# Mutating a nanobody against a SmpA/OmlA lipoprotein

The starting design is a nanobody that sits against the strands of its target, a SmpA/OmlA domain-containing lipoprotein from Rhodocyclales. All structures here are computed, and every outcome reflects a model's rating of the interface rather than a measurement.

Target, possibly a single domain: MIVVAMFALTACASHGTRFDMADVEAMQPGVTTYDEAVQKLGKPKAQNFAADGSKTVTWIYATALGARGTKIAFDKDGKMVRIMSKVE

Starting nanobody: QVQLQESGGGLVQPGGSLRLSCAASGRTSSNANDSWFRQAPGKEREFVATAGFFTGTTFYADSVQGRFTVSRDNAKNTVYLQMNSLKPEDTAVYYCAIDVFDEDAGFREYWGQGTQVTVSS

Structure prediction before any mutation:
Amino acid sequence: MIVVAMFALTACASHGTRFDMADVEAMQPGVTTYDEAVQKLGKPKAQNFAADGSKTVTWIYATALGARGTKIAFDKDGKMVRIMSKVE
Amino acid sequence: QVQLQESGGGLVQPGGSLRLSCAASGRTSSNANDSWFRQAPGKEREFVATAGFFTGTTFYADSVQGRFTVSRDNAKNTVYLQMNSLKPEDTAVYYCAIDVFDEDAGFREYWGQGTQVTVSS
Repeated sequence: MIVVAMFALTACASHGTRFDMADVEAMQPGVTTYDEAVQKLGKPKAQNFAADGSKTVTWIYATALGARGTKIAFDKDGKMVRIMSKVE
Repeated sequence: QVQLQESGGGLVQPGGSLRLSCAASGRTSSNANDSWFRQAPGKEREFVATAGFFTGTTFYADSVQGRFTVSRDNAKNTVYLQMNSLKPEDTAVYYCAIDVFDEDAGFREYWGQGTQVTVSS
């Protein structure tokens, strides 16, 4: 019944948290923080830190039906600098 | 395998213009962004400009805003950086980079060899 469908969906699900690219596109350079980005996009796939405390952060949501991803730069104060890459 | 080749660098006087080109070859099925960076002697590589592939949105570093314009010719698989009103502080090696998406590995950056731009009177 419903349990089999929910189990199958969970077992075939994704890696990453589902996020909408519209939420990425709504982020504002110099305003949006890393914490706000995590709140909207979920747990990131990867982070790369620079010596000055800045970082680039990658989010991926992938399923058997497709994938989307974005990479966003944040400054040392945790404020968004720019969207470096995105794909849907 | 992706390969990038920059060209168009050279010596130019202050106030002059140059147009850089970045030709891509090899497989580039899912370009997420094409970007320009530069590195002056003794300084860290810094971001210059990006041409958003899916967003249509371009971004420029504050130091080049209004003077540099990025554009793309998809038929030639080439990205351009038009540099106007050049200043001595624009002297650097200019690199193009692309980010290619793989759903398993994530984003992978590819970089060109660089082209020298020298702005001197």

Numbering is sequential along each chain and follows no antibody scheme. The nanobody's CDR3 lays F101 and F107 across the target's strands, while its D99 and E109 form salt bridges with target K71. N33 in CDR1 meets target M84 and S85, and both framework F47 and CDR2's F59 rest against target R82.

## Step 1: G52->Y

G52 in CDR2 has no steady contact with the target. What does a tyrosine do here?

Result: Predicted affinity is lower, and the starting design stays. The variant cannot be placed reliably, perhaps because its unchanged neighbours do not accommodate the ring.

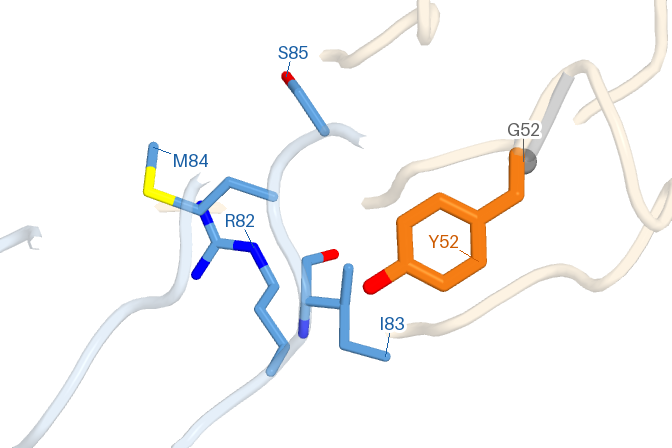
G52->Y overlaid on the earlier pose near target R82 to S85, with the old side chain gray, the new one orange and target residues blue. The close-ups each come from a single predicted structure, whose polar contacts are dashed; the text counts only contacts that most of the models share.

## Step 2: A32->G, F54->Y, T55->P, F59->L

A32 (CDR1) and T55 (CDR2) lack steady contacts, while in CDR2 F54 grazes target K86 and E88 and F59 rests on target R82. How does this set fare?

Result: It scores below the starting design and is dropped. Its position is uncertain; glycine and proline may disturb the loops, and leucine may cover less of R82.

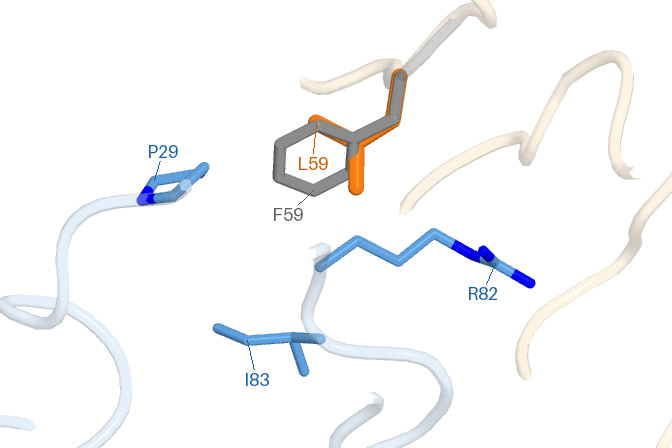
F59->L overlaid on the earlier pose near target P29, R82 and I83.

## Step 3: F59->I, D99->E, E103->D

F59 lies against target R82. In CDR3, D99 pairs with target K71 and hydrogen-bonds to target S85, and E103's backbone bonds to target H15. What follows when the charges are kept but the shapes change?

Result: The modelled interaction gets weaker, so the set is discarded. No dependable pose emerges. Side-chain length may matter as well as charge, though no mutation is isolated.

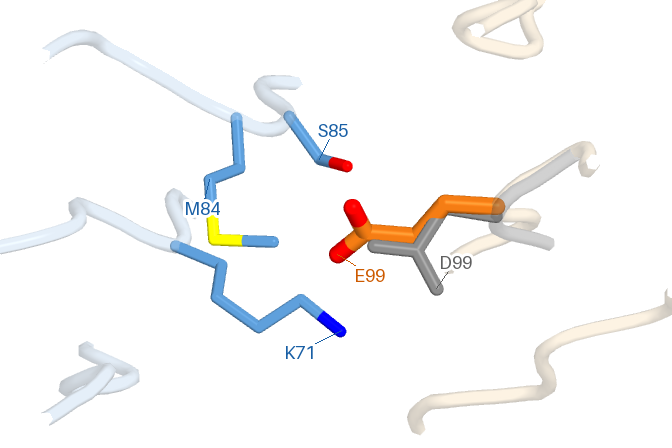
D99->E overlaid on the earlier pose near target K71, M84 and S85.

## Step 4: F54->G, D99->F, F107->L

F54 skims target K86 and E88, and D99 engages target K71 and S85. F107 covers target T58, G69, T70, K71, S85 and V87. What does rearranging the aromatic rings do?

Result: This is a poorer predicted binder and is not kept. Its placement is unclear. Phenylalanine cannot replace a salt bridge, and leucine probably covers less of the strands.

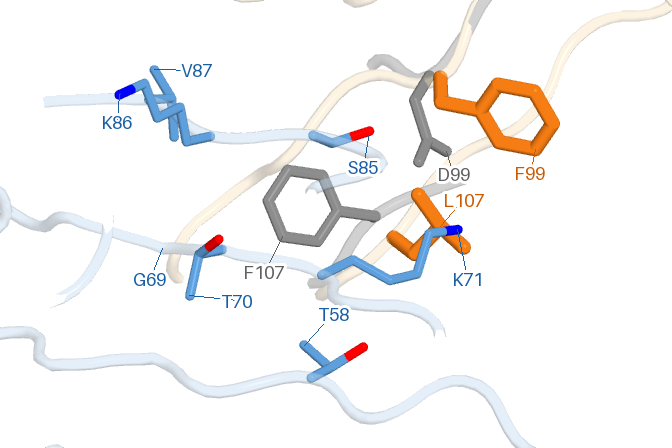
F107->L and D99->F overlaid on the earlier pose near target T58, G69 to K71 and S85 to V87.

## Step 5: D104->K

D104 in CDR3 only brushes target K45. Does reversing its charge matter?

Result: Predicted affinity is about the same, and D104 stays. The pose is uncertain, but so slight a contact may have contributed little.

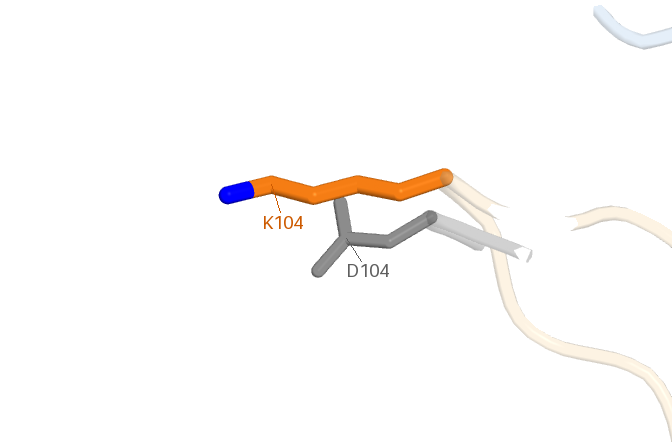
D104->K, with no target residue close enough to draw.

## Step 6: N33->G

N33 hydrogen-bonds to the backbone of target M84 and nestles against M84 and S85. What happens without its side chain?

Result: The mutation is expected to hurt and is left behind. The model finds no trustworthy pose, plausibly because glycine lacks the amide for that bond.

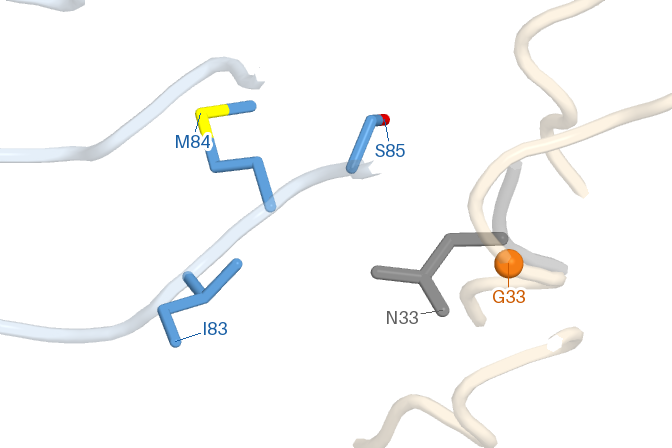
N33->G overlaid on the earlier pose near target I83, M84 and S85.

## Step 7: T55->E

T55 makes no lasting target contact. How does an acid fare at this CDR2 position?

Result: The variant scores below the starting design and is set aside. It has no reliable pose, though repulsion from nearby target E25 is one possible reason.

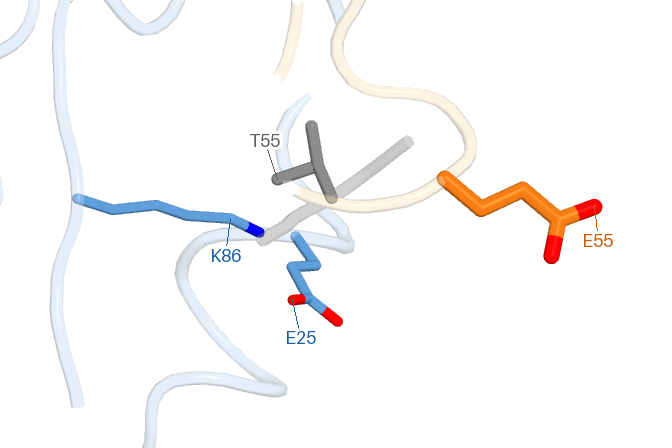
T55->E overlaid on the earlier pose near target E25 and K86.

## Step 8: N33->I

N33 offers a polar amide to the target's M84 backbone. What does a branched hydrocarbon do instead?

Result: Predicted affinity is lower, so N33 stays. The binding mode is unresolved. Like glycine, isoleucine has no side-chain hydrogen bond to offer, which may explain both losses.

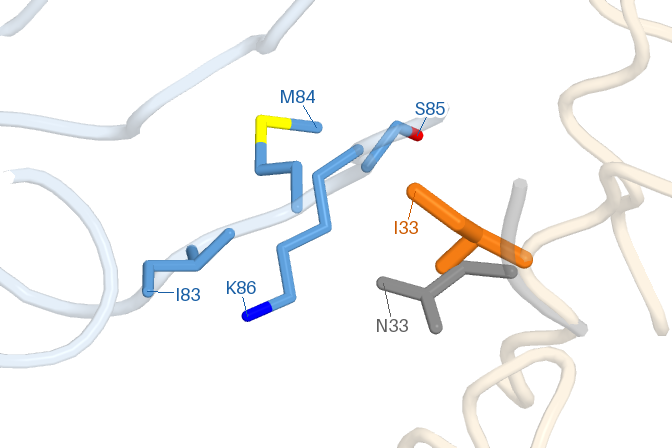
N33->I overlaid on the earlier pose near target I83 to K86.

## Step 9: D99->Q, D104->Y, E109->R

In CDR3, D99 and E109 both pair with target K71, and D104 grazes target K45. What comes of replacing these acids?

Result: The modelled interaction gets weaker, and none is carried forward. The pose is doubtful. Target K71 would lose its acidic partners and face a positive arginine, a likely cost.

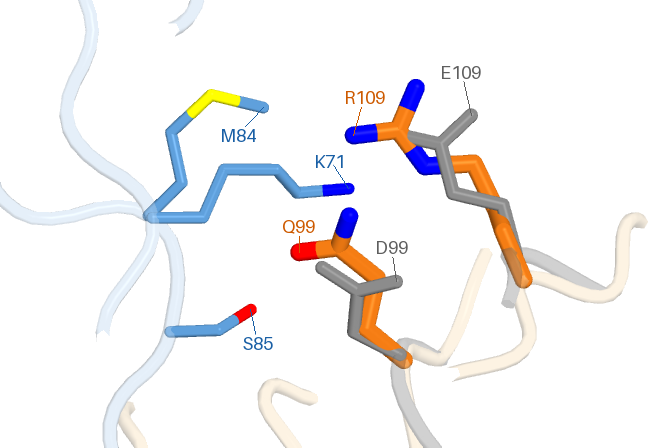
D99->Q and E109->R overlaid on the earlier pose near target K71, M84 and S85.

## Step 10: N33->G, D99->G, F101->I

N33 bonds to target M84, and D99 to target K71 and S85. F101 sits on target I60, A67, G69 and V87. How do smaller residues perform?

Result: They make a poorer predicted binder, which is dropped. No convincing pose appears, probably because polar bonds and nonpolar coverage are removed together.

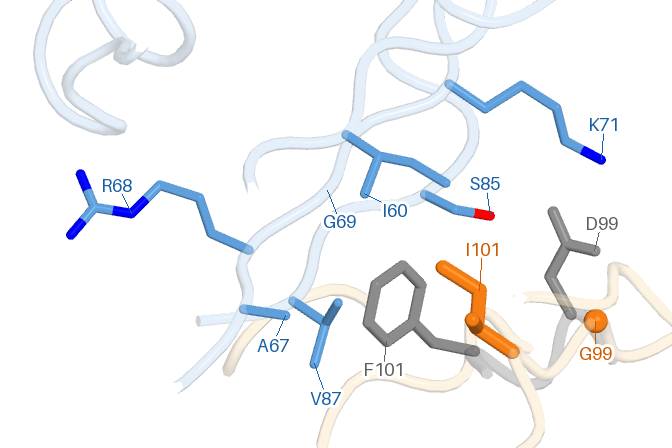
F101->I and D99->G overlaid on the earlier pose near target I60, A67 to G69, K71, S85 and V87.

## Step 11: E103->R, D104->E, F107->L

E103's backbone bonds to target H15, D104 skims target K45, and F107 spans the target's strands. What do these CDR3 mutations do?

Result: Together they are expected to hurt and are not adopted. Placement is unreliable. F107->L also appears in step 4, making the lost ring a suspect, though it is never tested alone.

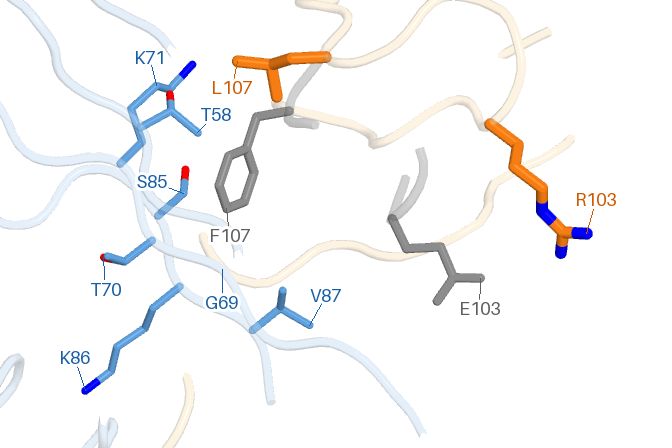
F107->L and E103->R overlaid on the earlier pose near target T58, G69 to K71 and S85 to V87.

## Step 12: F54->V, T55->Y, D99->S, F101->P

F54 brushes target K86 and E88, and T55 has no steady partner. D99 holds target K71 and S85, while F101 covers the patch around target I60. How does this combination compare?

Result: It scores below the starting design, which remains the best design so far. The model cannot position it with confidence. Serine gives up the charge, and proline may bend CDR3 as well as removing its aromatic contact.

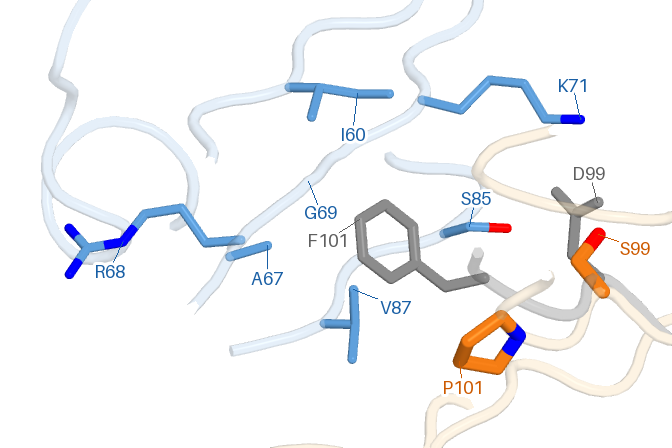
F101->P and D99->S overlaid on the earlier pose near target I60, A67 to G69, K71, S85 and V87.

## Step 13: E109->D

E109 forms a salt bridge with target K71. What does a shorter acid do?

Result: Predicted affinity is lower, and E109 stays. With the pose unsettled, one can only infer that aspartate falls short of the lysine or alters the loop's base.

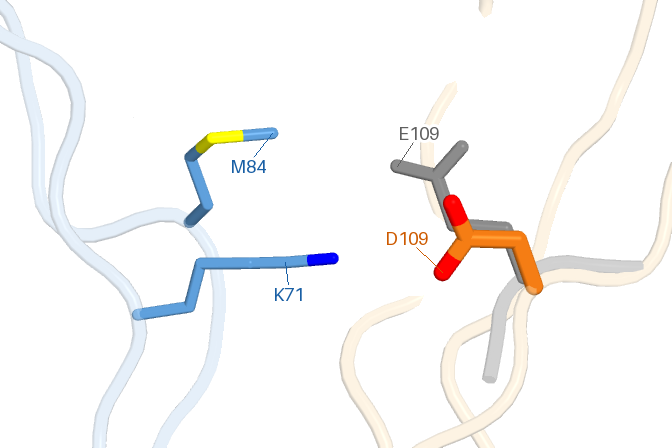
E109->D overlaid on the earlier pose near target K71 and M84.

## Step 14: N33->Q, G52->Y, E103->V

N33 bonds to the target's M84 backbone, G52 has no steady contact, and E103's backbone bonds to target H15. What do these mutations do together?

Result: The variant is a better predicted binder and becomes the best design so far. Q33 lies against target S85 and bonds to the K86 backbone. Y52 bonds to the target's I83 backbone and leans on I83 and K86. V103 meets target A67, and the backbone of nanobody D104 gains a bond to target K45.

The exposed backbone along this target strand probably suits amide and hydroxyl groups. Since G52->Y alone scores lower, any benefit from it seems to depend on its companions, and no single mutation earns the credit.

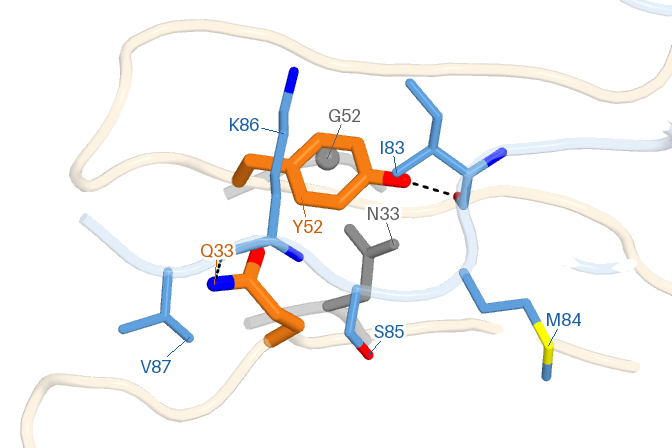
N33->Q and G52->Y beside target I83 to V87.

## Step 15: Q33->Y, F59->Y, F101->S

Q33 engages target S85 and K86, F59 now touches target P29 and R82, and F101 covers target I60, A67, G69 and V87. What do hydroxyl-bearing replacements do?

Result: The modelled interaction gets much weaker, so the step 14 design stays. No firm pose is found. Serine would leave a nonpolar patch bare, and the tyrosines may crowd their sites.

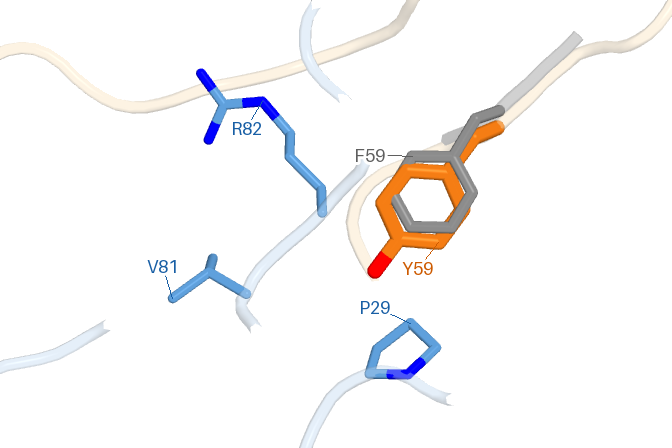
F59->Y overlaid on the earlier pose near target P29, V81 and R82.

## Step 16: Y52->A, D99->T, F101->E, D104->E

Y52 contacts target I83 and K86, D99 holds target K71 and S85, F101 covers the patch around target I60, and D104's backbone bonds to target K45. How does this set fare?

Result: Predicted affinity is far lower, and the set is discarded. The pose is uncertain. Losing a ring and a salt bridge while putting charge on a nonpolar patch could all contribute.

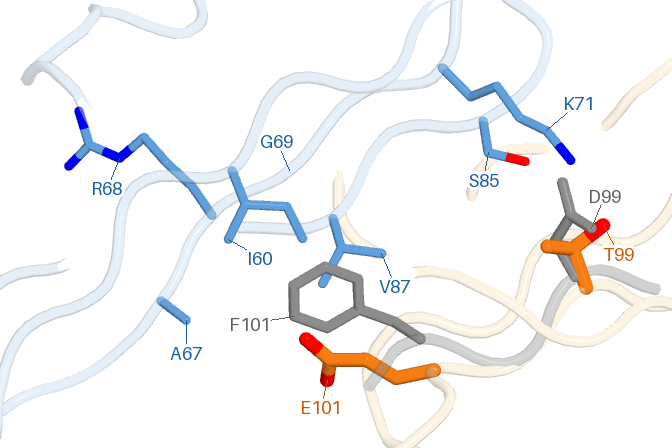
F101->E and D99->T overlaid on the earlier pose near target I60, A67 to G69, K71, S85 and V87.

## Step 17: N31->S, D34->M, T55->G, T57->S

In CDR1, N31 touches target V87 and D34 has no steady partner. In CDR2, T55 and T57 now graze target K86. What follows from changing these peripheral residues?

Result: The variant scores far above the best design so far and replaces it. S31 keeps the contact with target V87, and S57 hydrogen-bonds to target K86. M34 and G55 make no steady contact, and F101 loses touch with target G69.

These small shifts hardly explain so large a gain. The new bond may help, as may a better-supported CDR1, but the mutations are not separated.

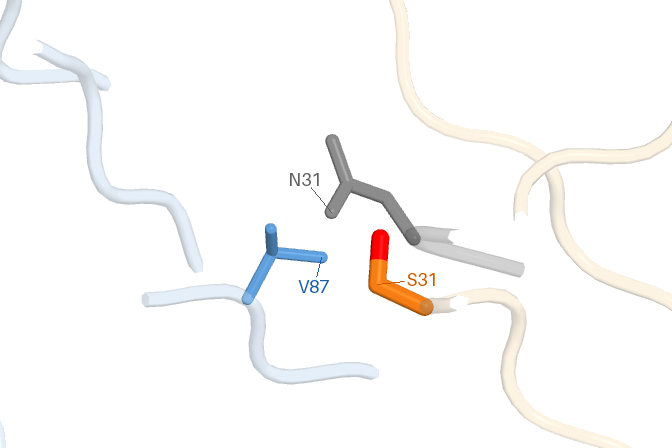
N31->S beside target V87.

## Step 18: G55->S

G55 has no steady target contact. What does a small hydroxyl side chain do here?

Result: The modelled interaction gets stronger, and the mutation is kept. S55 only grazes target E25 and K86. Nanobody Q33 trades its bond to target K86 for bonds to the M84 backbone and S85, while E109 loses its salt bridge with target K71. Serine may steady CDR2 without bringing a charge near E25, so the gain could be indirect.

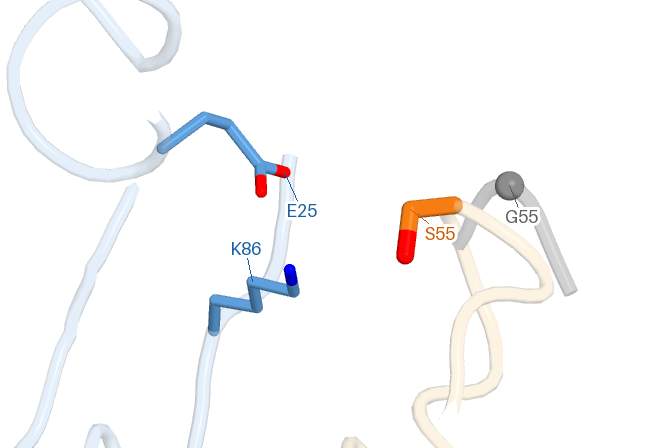
G55->S beside target E25 and K86.

## What this target wants from a binder

The best design overall comes from step 18 and scores far above the start, with a confidently predicted interface. It carries N31->S, N33->Q, D34->M, G52->Y, T55->S, T57->S and E103->V.

Final nanobody: QVQLQESGGGLVQPGGSLRLSCAASGRTSSSAQMSWFRQAPGKEREFVATAYFFSGSTFYADSVQGRFTVSRDNAKNTVYLQMNSLKPEDTAVYYCAIDVFDVDAGFREYWGQGTQVTVSS

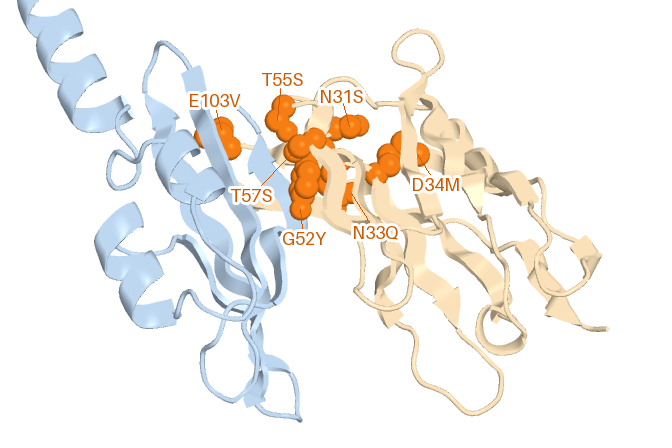
The final complex, with the target pale blue, the nanobody pale orange and side chains that differ from the start as orange spheres.

The predictions favor an aromatic CDR3, with F101 over target I60, A67 and V87 and F107 across the strands around target G69 to K71. Between them and target K71, the nanobody's polar anchor is D99, which pairs with that lysine and bonds to target S85. Nanobody F47 and F59 cover target R82. Every variant replacing F59, D99, F101 or F107 is a poorer predicted binder, although each carries other mutations too.

Along target I83 to K86, the predictions favor hydrogen-bonding side chains: an amide at nanobody position 33, serine at 57, and tyrosine at 52 when accompanied by Q33 and V103. Position 55 does well with a small, neutral serine.

They disfavor glycine or isoleucine at 33, glutamate at 55, and sets that strip CDR3 of its rings or of D99. Shortening E109 is also expected to hurt, even though the final design does without its salt bridge.